User: The target is an SCP2 domain-containing protein from Alphaproteobacteria, possibly a single domain of it: MTFEDLSPQQLLSALATYLEKEVSGASPIGAILKFEYPDGGWLVIDGTGSTNRISQKDEDADCVVSLPLETHAQMLRFELDQTTAFREGRMRIKGNIAVALRLAPLISKAFRIPGEDA

The starting design is a 74-residue minibinder: MSDEEKFRKDVEEMRRQLEQYLRAMGPISEENLRFLAMVIADIKYDEEPMGGVSKEELERLMVEEAKKIKAELT

This is the structural model for those sequences.
């Protein structure tokens, strides 16, 4: 089973769980970063407090990254680099770009779904 | 303001943004440097399309400007 077998809602939930594990114990990013998915839903990293908090609500953000759920999963698995995704028109970014670039250093493990790591 | 003068001002604004980002971020990989420059160019182009220059041409220009700024900061 791969992430491509998941419904969009299942994949969004899996990404939310993964990101919370990767960022909740890390230094706060100091701003609000929103991922906006054309296939539906949002992931918001609110790093304005003492920790990074994840939500799935559409909120105002300092930086908005728009990309398909599957594209984001590929990037978080280290299978697609950000320059390729950008050049191919698969990713757009609005707002404070530095906020988006603060996430990558916090990501230490590739995204995996349950059963993939068995 | 002439189209040429506006273009120069827009490029200078993007150069200032690049410098601000690069100073704040410290060391940056070549991949992230190119990405930063390309995104800044695309955001500006989408807000105010520039006559006589394609989006890809502006991206290439700003990638080269980012390399110059990084060299100046080292």
């Amino acid at each position: 089973m791969t992430f491509e077998d998941l419904s969009p809602q299942q994949l969004l939930s899996a990404l939310a769980t993964y990101l919370e594990k990767e960022v909740s114990g890390a230094s706060p990013i100091g701003a609000i970063l929103k991922f906006e998915y054309p296939d539906g839903g949002w992931l918001v990293i609110d790093g304005t407090g003492s920790t990074n908090r994840i939500s799935q609500k559409d909120e105002d953000a300092d930086c908005v990254v728009s990309l398909p759920l599957e594209t984001h999963a590929q990037m978080l698995r280290f299978e697609l680099d950000q320059t390729t995704a950008f050049r191919e028109g698969r990713m757009r970014i609005k707002g404070n770009i530095a906020v988006a670039l603060r996430l990558a250093p916090l990501i230490s493990k590739a995204f995996r779904i349950p059963g993939e790591d068995a | 303001m002439s189209d040429e003068e506006k273009f120069r001002k827009d490029v200078e604004e993007m150069r200032r943004q690049l410098e601000q980002y690069l100073r704040a971020m410290g060391p940056i990989s070549e991949e992230n440097l190119r990405f930063l420059a390309m995104v800044i160019a695309d955001i500006k182009y989408d807000e105010e399309p520039m006559g006589g220059v394609s989006k890809e041409e502006l991206e290439r220009l700003m990638v080269e400007e980012a390399k110059k700024i990084k060299a100046e900061l080292t």

Where does it sit on the target?

Model: It covers a largely hydrophobic patch that includes the target's Phe86, Ile93, Ile97 and Leu101. The binder's second helix supplies most of the contacts, through residues such as Phe35, Leu36, Met38 and Val39, while its first helix adds Tyr21 and Met25. All structures and outcomes here are computed, with effects drawn from comparisons of modelled interfaces, not from measurements.

User: Binder Gln17, in the first helix, has no steady contact with the target. Is Q17E a predicted gain, loss or neutral change for binding?

Model: A predicted gain, so this variant becomes the best design so far. The substitution adds a negative charge, but Glu17 makes no steady contact either, which leaves the improvement unexplained.

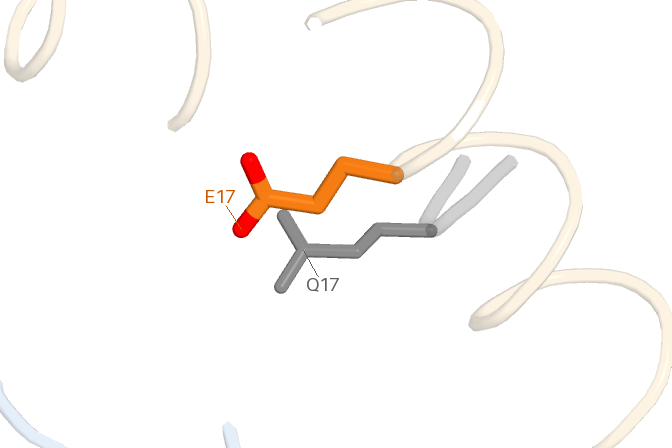
Q17E, with the old side chain gray and the new one orange; target residues, blue in these close-ups, are too distant to be drawn here. Only one of the repeated predictions is pictured each time, with dashes for its possible hydrogen bonds; some don't hold up in repeat predictions, and the text doesn't count them.

User: Binder Leu36 packs against target Ile97. Does L36R disrupt the association?

Model: Yes, it is predicted to be severely disrupted, and the substitution is dropped. The complex can no longer be modelled with confidence. A plausible reason is that a charged arginine is costly to bury against such a nonpolar surface.

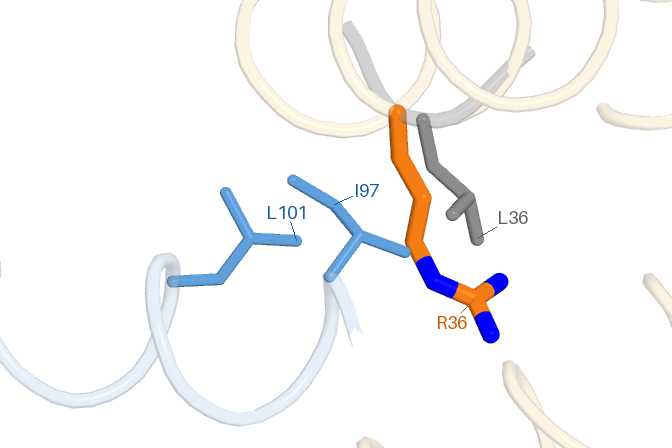
L36R beside target Ile97 and Leu101.

User: Could L36Y, replacing that same leucine against target Ile97, boost affinity?

Model: Yes, the predicted boost is large, and Q17E/L36Y is now the best design so far. Tyr36 lies against the target's Ile97, Ala98 and Leu101, so its broad ring probably covers the patch better. The first helix also changes partners. Binder Tyr21 lets go of target Asn96 and Ile97, while Glu17 now packs against Asn96 and hydrogen-bonds to the backbone of Ile97 and Ala98. That rearrangement may share in the gain.

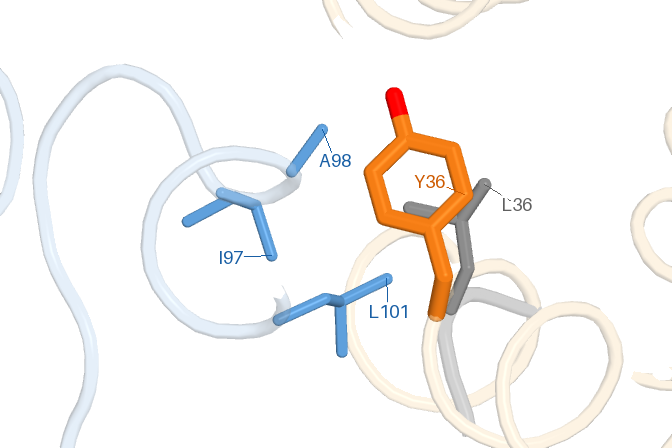
L36Y with target Ile97, Ala98 and Leu101.

User: Binder Phe35, in the second helix, contacts the target's Gln82, Thr83, Phe86, Ile93 and Leu101. How is binding affected by F35H?

Model: Very negatively, according to the prediction, so Phe35 stays. No reliable arrangement of the complex emerges. Histidine is still aromatic, but it is smaller and more polar, which probably suits this mostly hydrophobic pocket poorly.

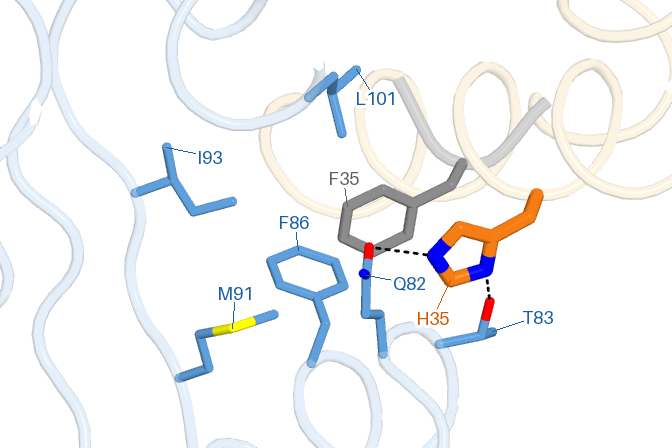
F35H among target Gln82, Thr83, Phe86, Met91, Ile93 and Leu101.

User: How would you label F35Q, which replaces the same ring in that pocket: gain, loss or neutral?

Model: A large predicted loss, and it is not kept. Gln35 only grazes target Thr83. Its neighbours suffer too: binder Asn32 loses its hydrogen bond to target Gln82, and binder Met38 comes away from target Thr83 and Phe86. The phenylalanine seems to seat this whole stretch of helix in a way a polar amide cannot.

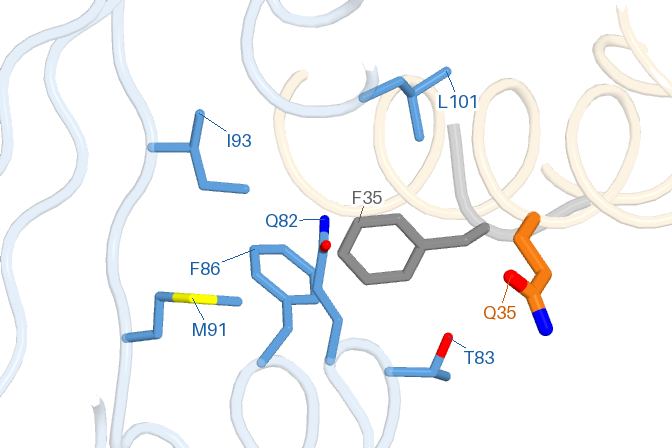
F35Q in the pocket of target Gln82, Thr83, Phe86, Met91, Ile93 and Leu101.

User: Further along that helix, binder Ile43 rests on target Ile97. Does I43N disrupt the association?

Model: No, predicted association is essentially unaffected, and Ile43 is retained. Asn43 trades the packing for a hydrogen bond to the backbone of target Ile93. Elsewhere, binder Tyr21 and Asn32 pick up target Ala98 and Leu101, respectively, while Glu17 loses its backbone hydrogen bonds and Met25 leaves target Ile29. The gains and losses may simply cancel.

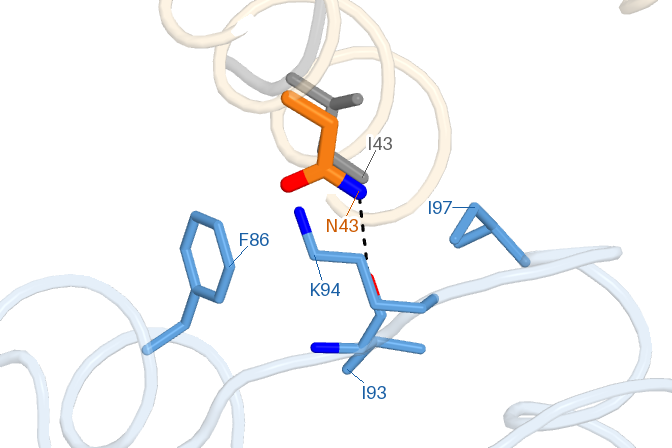
I43N near target Phe86, Ile93, Lys94 and Ile97.

User: Binder Val63, in the third helix, makes no lasting contact with the target. Could V63I boost affinity?

Model: No, predicted binding stays level, and the substitution is left out. Ile63 is also clear of the target, so its extra methyl group presumably has nothing there to act on.

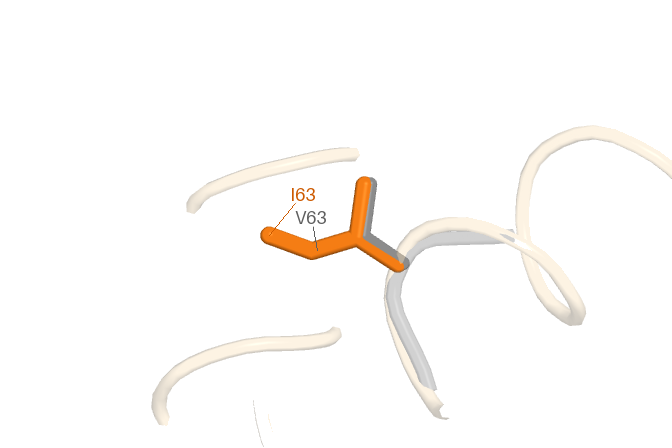
V63I, with no target residue close enough to be drawn.

User: Binder Tyr36 covers the target's Ile97, Ala98 and Leu101. How is binding affected by Y36F?

Model: Predicted binding falls sharply, so the tyrosine stays. Phe36 touches the same residues, and binder Phe35 even gains target Met91, but Glu17 loses its hold on target Asn96, Ile97 and Ala98. A ring alone is evidently not enough. The hydroxyl may favor the arrangement that lets Glu17 dock, although the contacts do not show how.

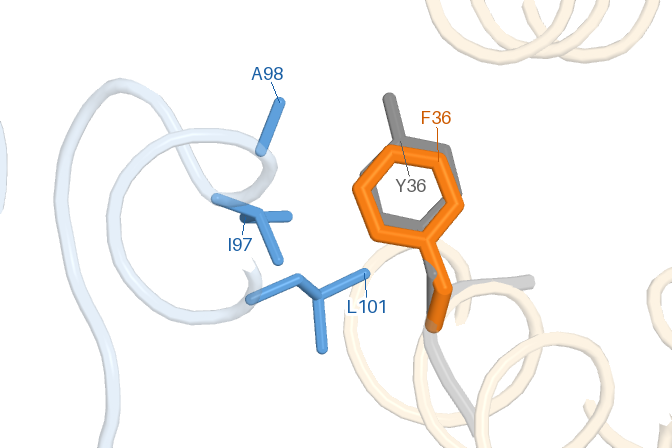
Y36F against target Ile97, Ala98 and Leu101.

User: In the first helix, binder Tyr21 now leans on target Leu101 and Arg102. Is Y21F a gain, a loss or neutral?

Model: A large predicted loss, so it is set aside. Phe21 packs against target Ala98 and Leu101, giving up Arg102, and binder Glu17 again detaches from target Asn96, Ile97 and Ala98. Tyrosine's polar tip may help keep the ring near the arginine and the helix in position.

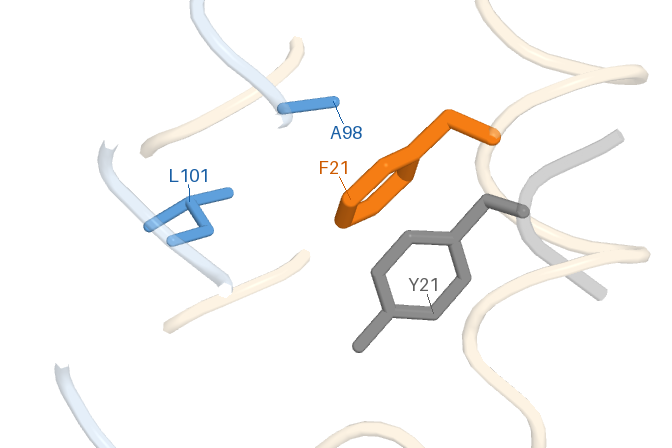
Y21F with target Ala98 and Leu101, the old binder laid onto the new pose.

User: Binder Lys9, early in the first helix, has no consistent target contact. Does K9L disrupt the association?

Model: No, the prediction is about the same, and Lys9 remains. Leu9 does not engage the target either, which probably explains why exchanging a charge for a hydrophobic group matters so little.

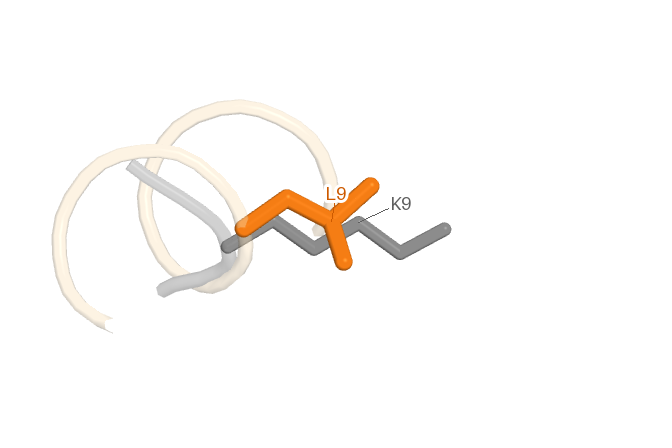
K9L, too far from the target for any of its residues to be drawn.

User: Binder Gln20 hydrogen-bonds to target Asn96. Could Q20E boost affinity?

Model: No, binding is expected to stay level, so the design keeps Gln20. Glu20 preserves the hydrogen bond. Either side chain can accept one from asparagine, and the added charge seems to bring no further benefit.

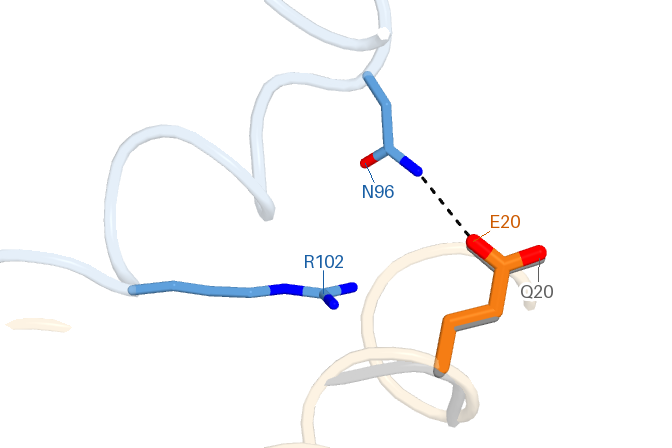
Q20E near target Asn96 and Arg102.

User: Binder Met25, in the first helix, nestles against the target's Ile29, Arg102 and Pro105. How is binding affected by M25W?

Model: Very negatively in the prediction, and the substitution is discarded. Trp25 keeps Ile29 and Arg102 but loses Pro105. Binder Asn32 and Phe35 gain contact with target Leu101 and Met91, respectively, yet Glu17 comes off target Asn96, Ile97 and Ala98. The bulky, rigid ring probably cannot settle where flexible methionine does, and so shifts the helix.

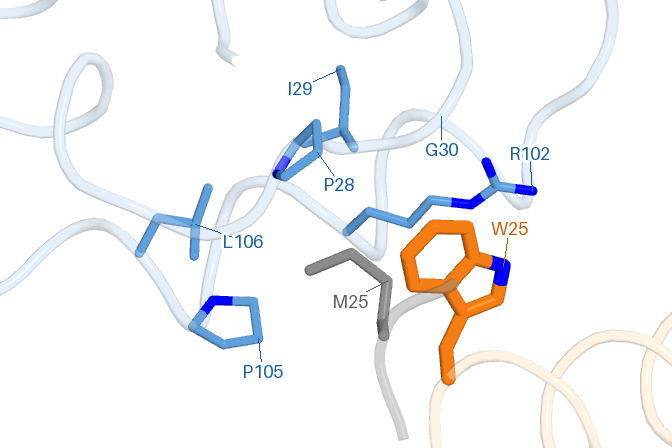
M25W surrounded by target Pro28, Ile29, Gly30, Arg102, Pro105 and Leu106.

User: Binder Glu17 packs against target Asn96 and hydrogen-bonds to the backbone of Ile97 and Ala98. What label does E17V get: gain, loss or neutral?

Model: A large predicted loss, so Glu17 stays. Val17 merely brushes target Ala98, and binder Gln20 loses its hydrogen bond to Asn96. Binder Asn32 gains packing and a backbone hydrogen bond with target Leu101, apparently without compensating. Ile97 and Ala98 begin a target helix, where exposed backbone NH groups welcome a carboxylate. Short, nonpolar valine cannot offer that kind of cap.

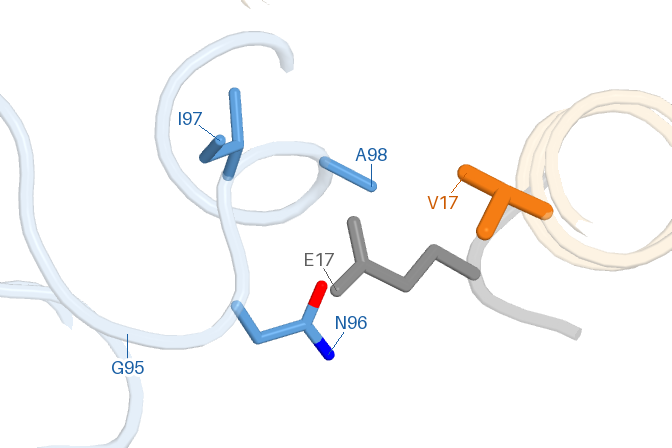
E17V beside target Gly95, Asn96, Ile97 and Ala98.

User: Back to binder Tyr21, against target Leu101 and Arg102. Does Y21P disrupt the association?

Model: Yes, the modelled association is much weaker, and proline is not adopted. Pro21 makes only glancing contact with target Ala98. Binder Glu17 loses its backbone hydrogen bonds, Gln20 switches from target Asn96 to Arg102, and Phe35 gains target Met91. Proline removes both ring and hydroxyl, and it may also distort the helix because it has no backbone NH.

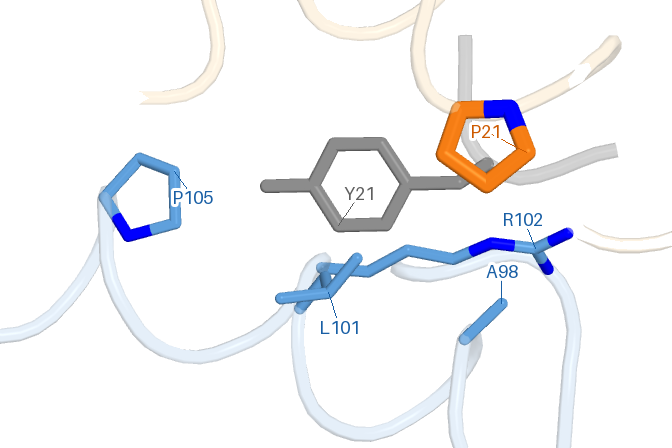
Y21P facing target Ala98, Leu101, Arg102 and Pro105.

User: Could F35L boost affinity, given that binder Phe35 touches target Gln82, Thr83, Phe86, Ile93 and Leu101?

Model: No, it is predicted to reduce binding greatly, so Phe35 is kept. Leu35 reaches only Gln82 and Leu101, and binder Glu17 loses its backbone hydrogen bonds. Taken with histidine and glutamine, this suggests that the pocket needs a side chain that is both hydrophobic and large enough to span it.

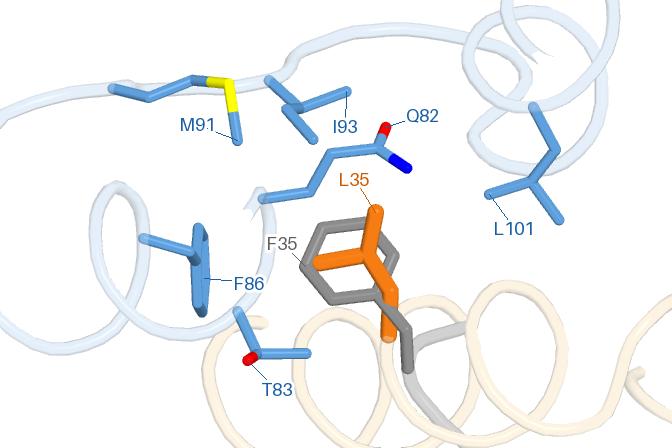
F35L with target Gln82, Thr83, Phe86, Met91, Ile93 and Leu101.

User: How is binding affected by M25D, replacing the binder methionine that meets target Ile29, Arg102 and Pro105?

Model: The predicted effect is strongly negative, and Met25 stays. Asp25 forms a salt bridge with Arg102 but abandons Ile29 and Pro105. Binder Tyr21, Asn32 and Phe35 add contacts, while Glu17 parts from target Asn96, Ile97 and Ala98. The charge pair seems a poor exchange for methionine's nonpolar reach.

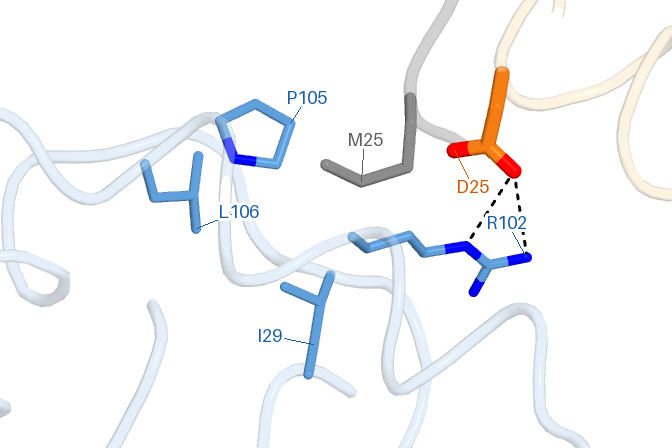
M25D near target Ile29, Arg102, Pro105 and Leu106.

User: Binder Ile40, in the second helix, touches target Ile97. Is I40V a gain, a loss or neutral?

Model: Neutral in the prediction, and Ile40 is left in place. Val40 still packs against Ile97, so the missing methyl group appears dispensable.

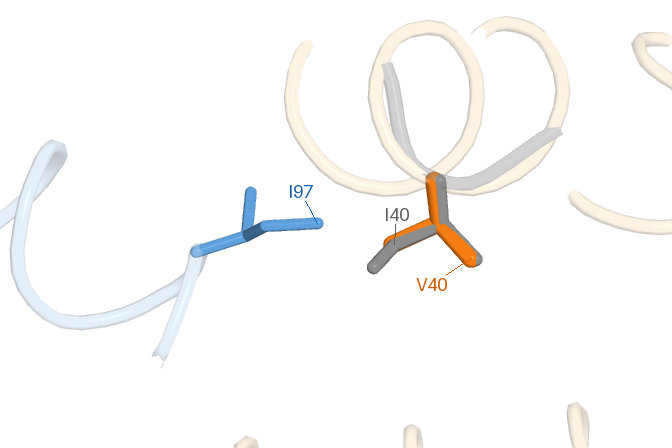
I40V next to target Ile97.

User: Does M25T disrupt the association, with threonine in place of binder Met25 against target Ile29, Arg102 and Pro105?

Model: Yes, it is predicted to weaken it greatly, and the substitution is dropped. Thr25 holds only Pro105. Binder Tyr21 and Asn32 gain target Ala98 and Leu101, respectively, but Glu17 loses its backbone hydrogen bonds. Threonine is probably too short. Like tryptophan and aspartate, it reproduces only part of methionine's fit.

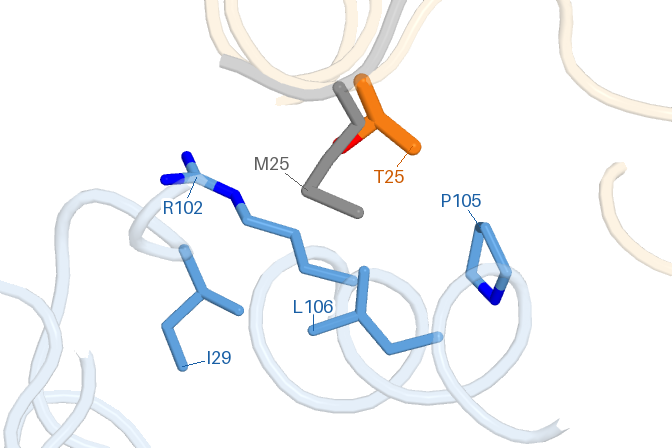
M25T with target Ile29, Arg102, Pro105 and Leu106.

User: Which design is best overall?

Model: The Q17E/L36Y variant, which has a confidently modelled interface and is predicted to bind far better than the starting design: MSDEEKFRKDVEEMRRELEQYLRAMGPISEENLRFYAMVIADIKYDEEPMGGVSKEELERLMVEEAKKIKAELT

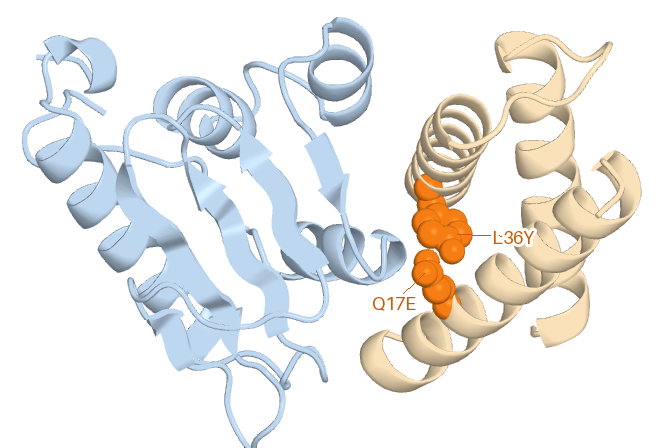
The whole final complex, with the target pale blue, the binder pale orange and the side chains that differ from the start as orange spheres.

User: What does this target want from a binder?

Model: The predictions favor a closely fitted hydrophobic core. On the binder's second helix, that means phenylalanine at 35, spanning the pocket by target Phe86, Ile93 and Leu101, and tyrosine at 36 over Ile97, Ala98 and Leu101. Binder Met38 and Val39 extend the packing, Asn32 hydrogen-bonds to target Gln82, and Glu59 in the third helix pairs with target Arg87, though none of these is varied here.

On the first helix, they favor tyrosine at 21 against target Leu101 and Arg102, long and flexible methionine at 25, and glutamate at 17 to meet the backbone of target Ile97 and Ala98. Many of the large predicted losses involve that glutamate letting go, although I43N shows this is not always costly. Binder positions 9, 20, 40, 43 and 63 tolerate the substitutions tried, without benefit.

The predictions argue against smaller or polar residues at 35, arginine at 36, removing the hydroxyl at 21 or 36, proline at 21, valine at 17, and bulky or short replacements at 25, even one that gains a salt bridge.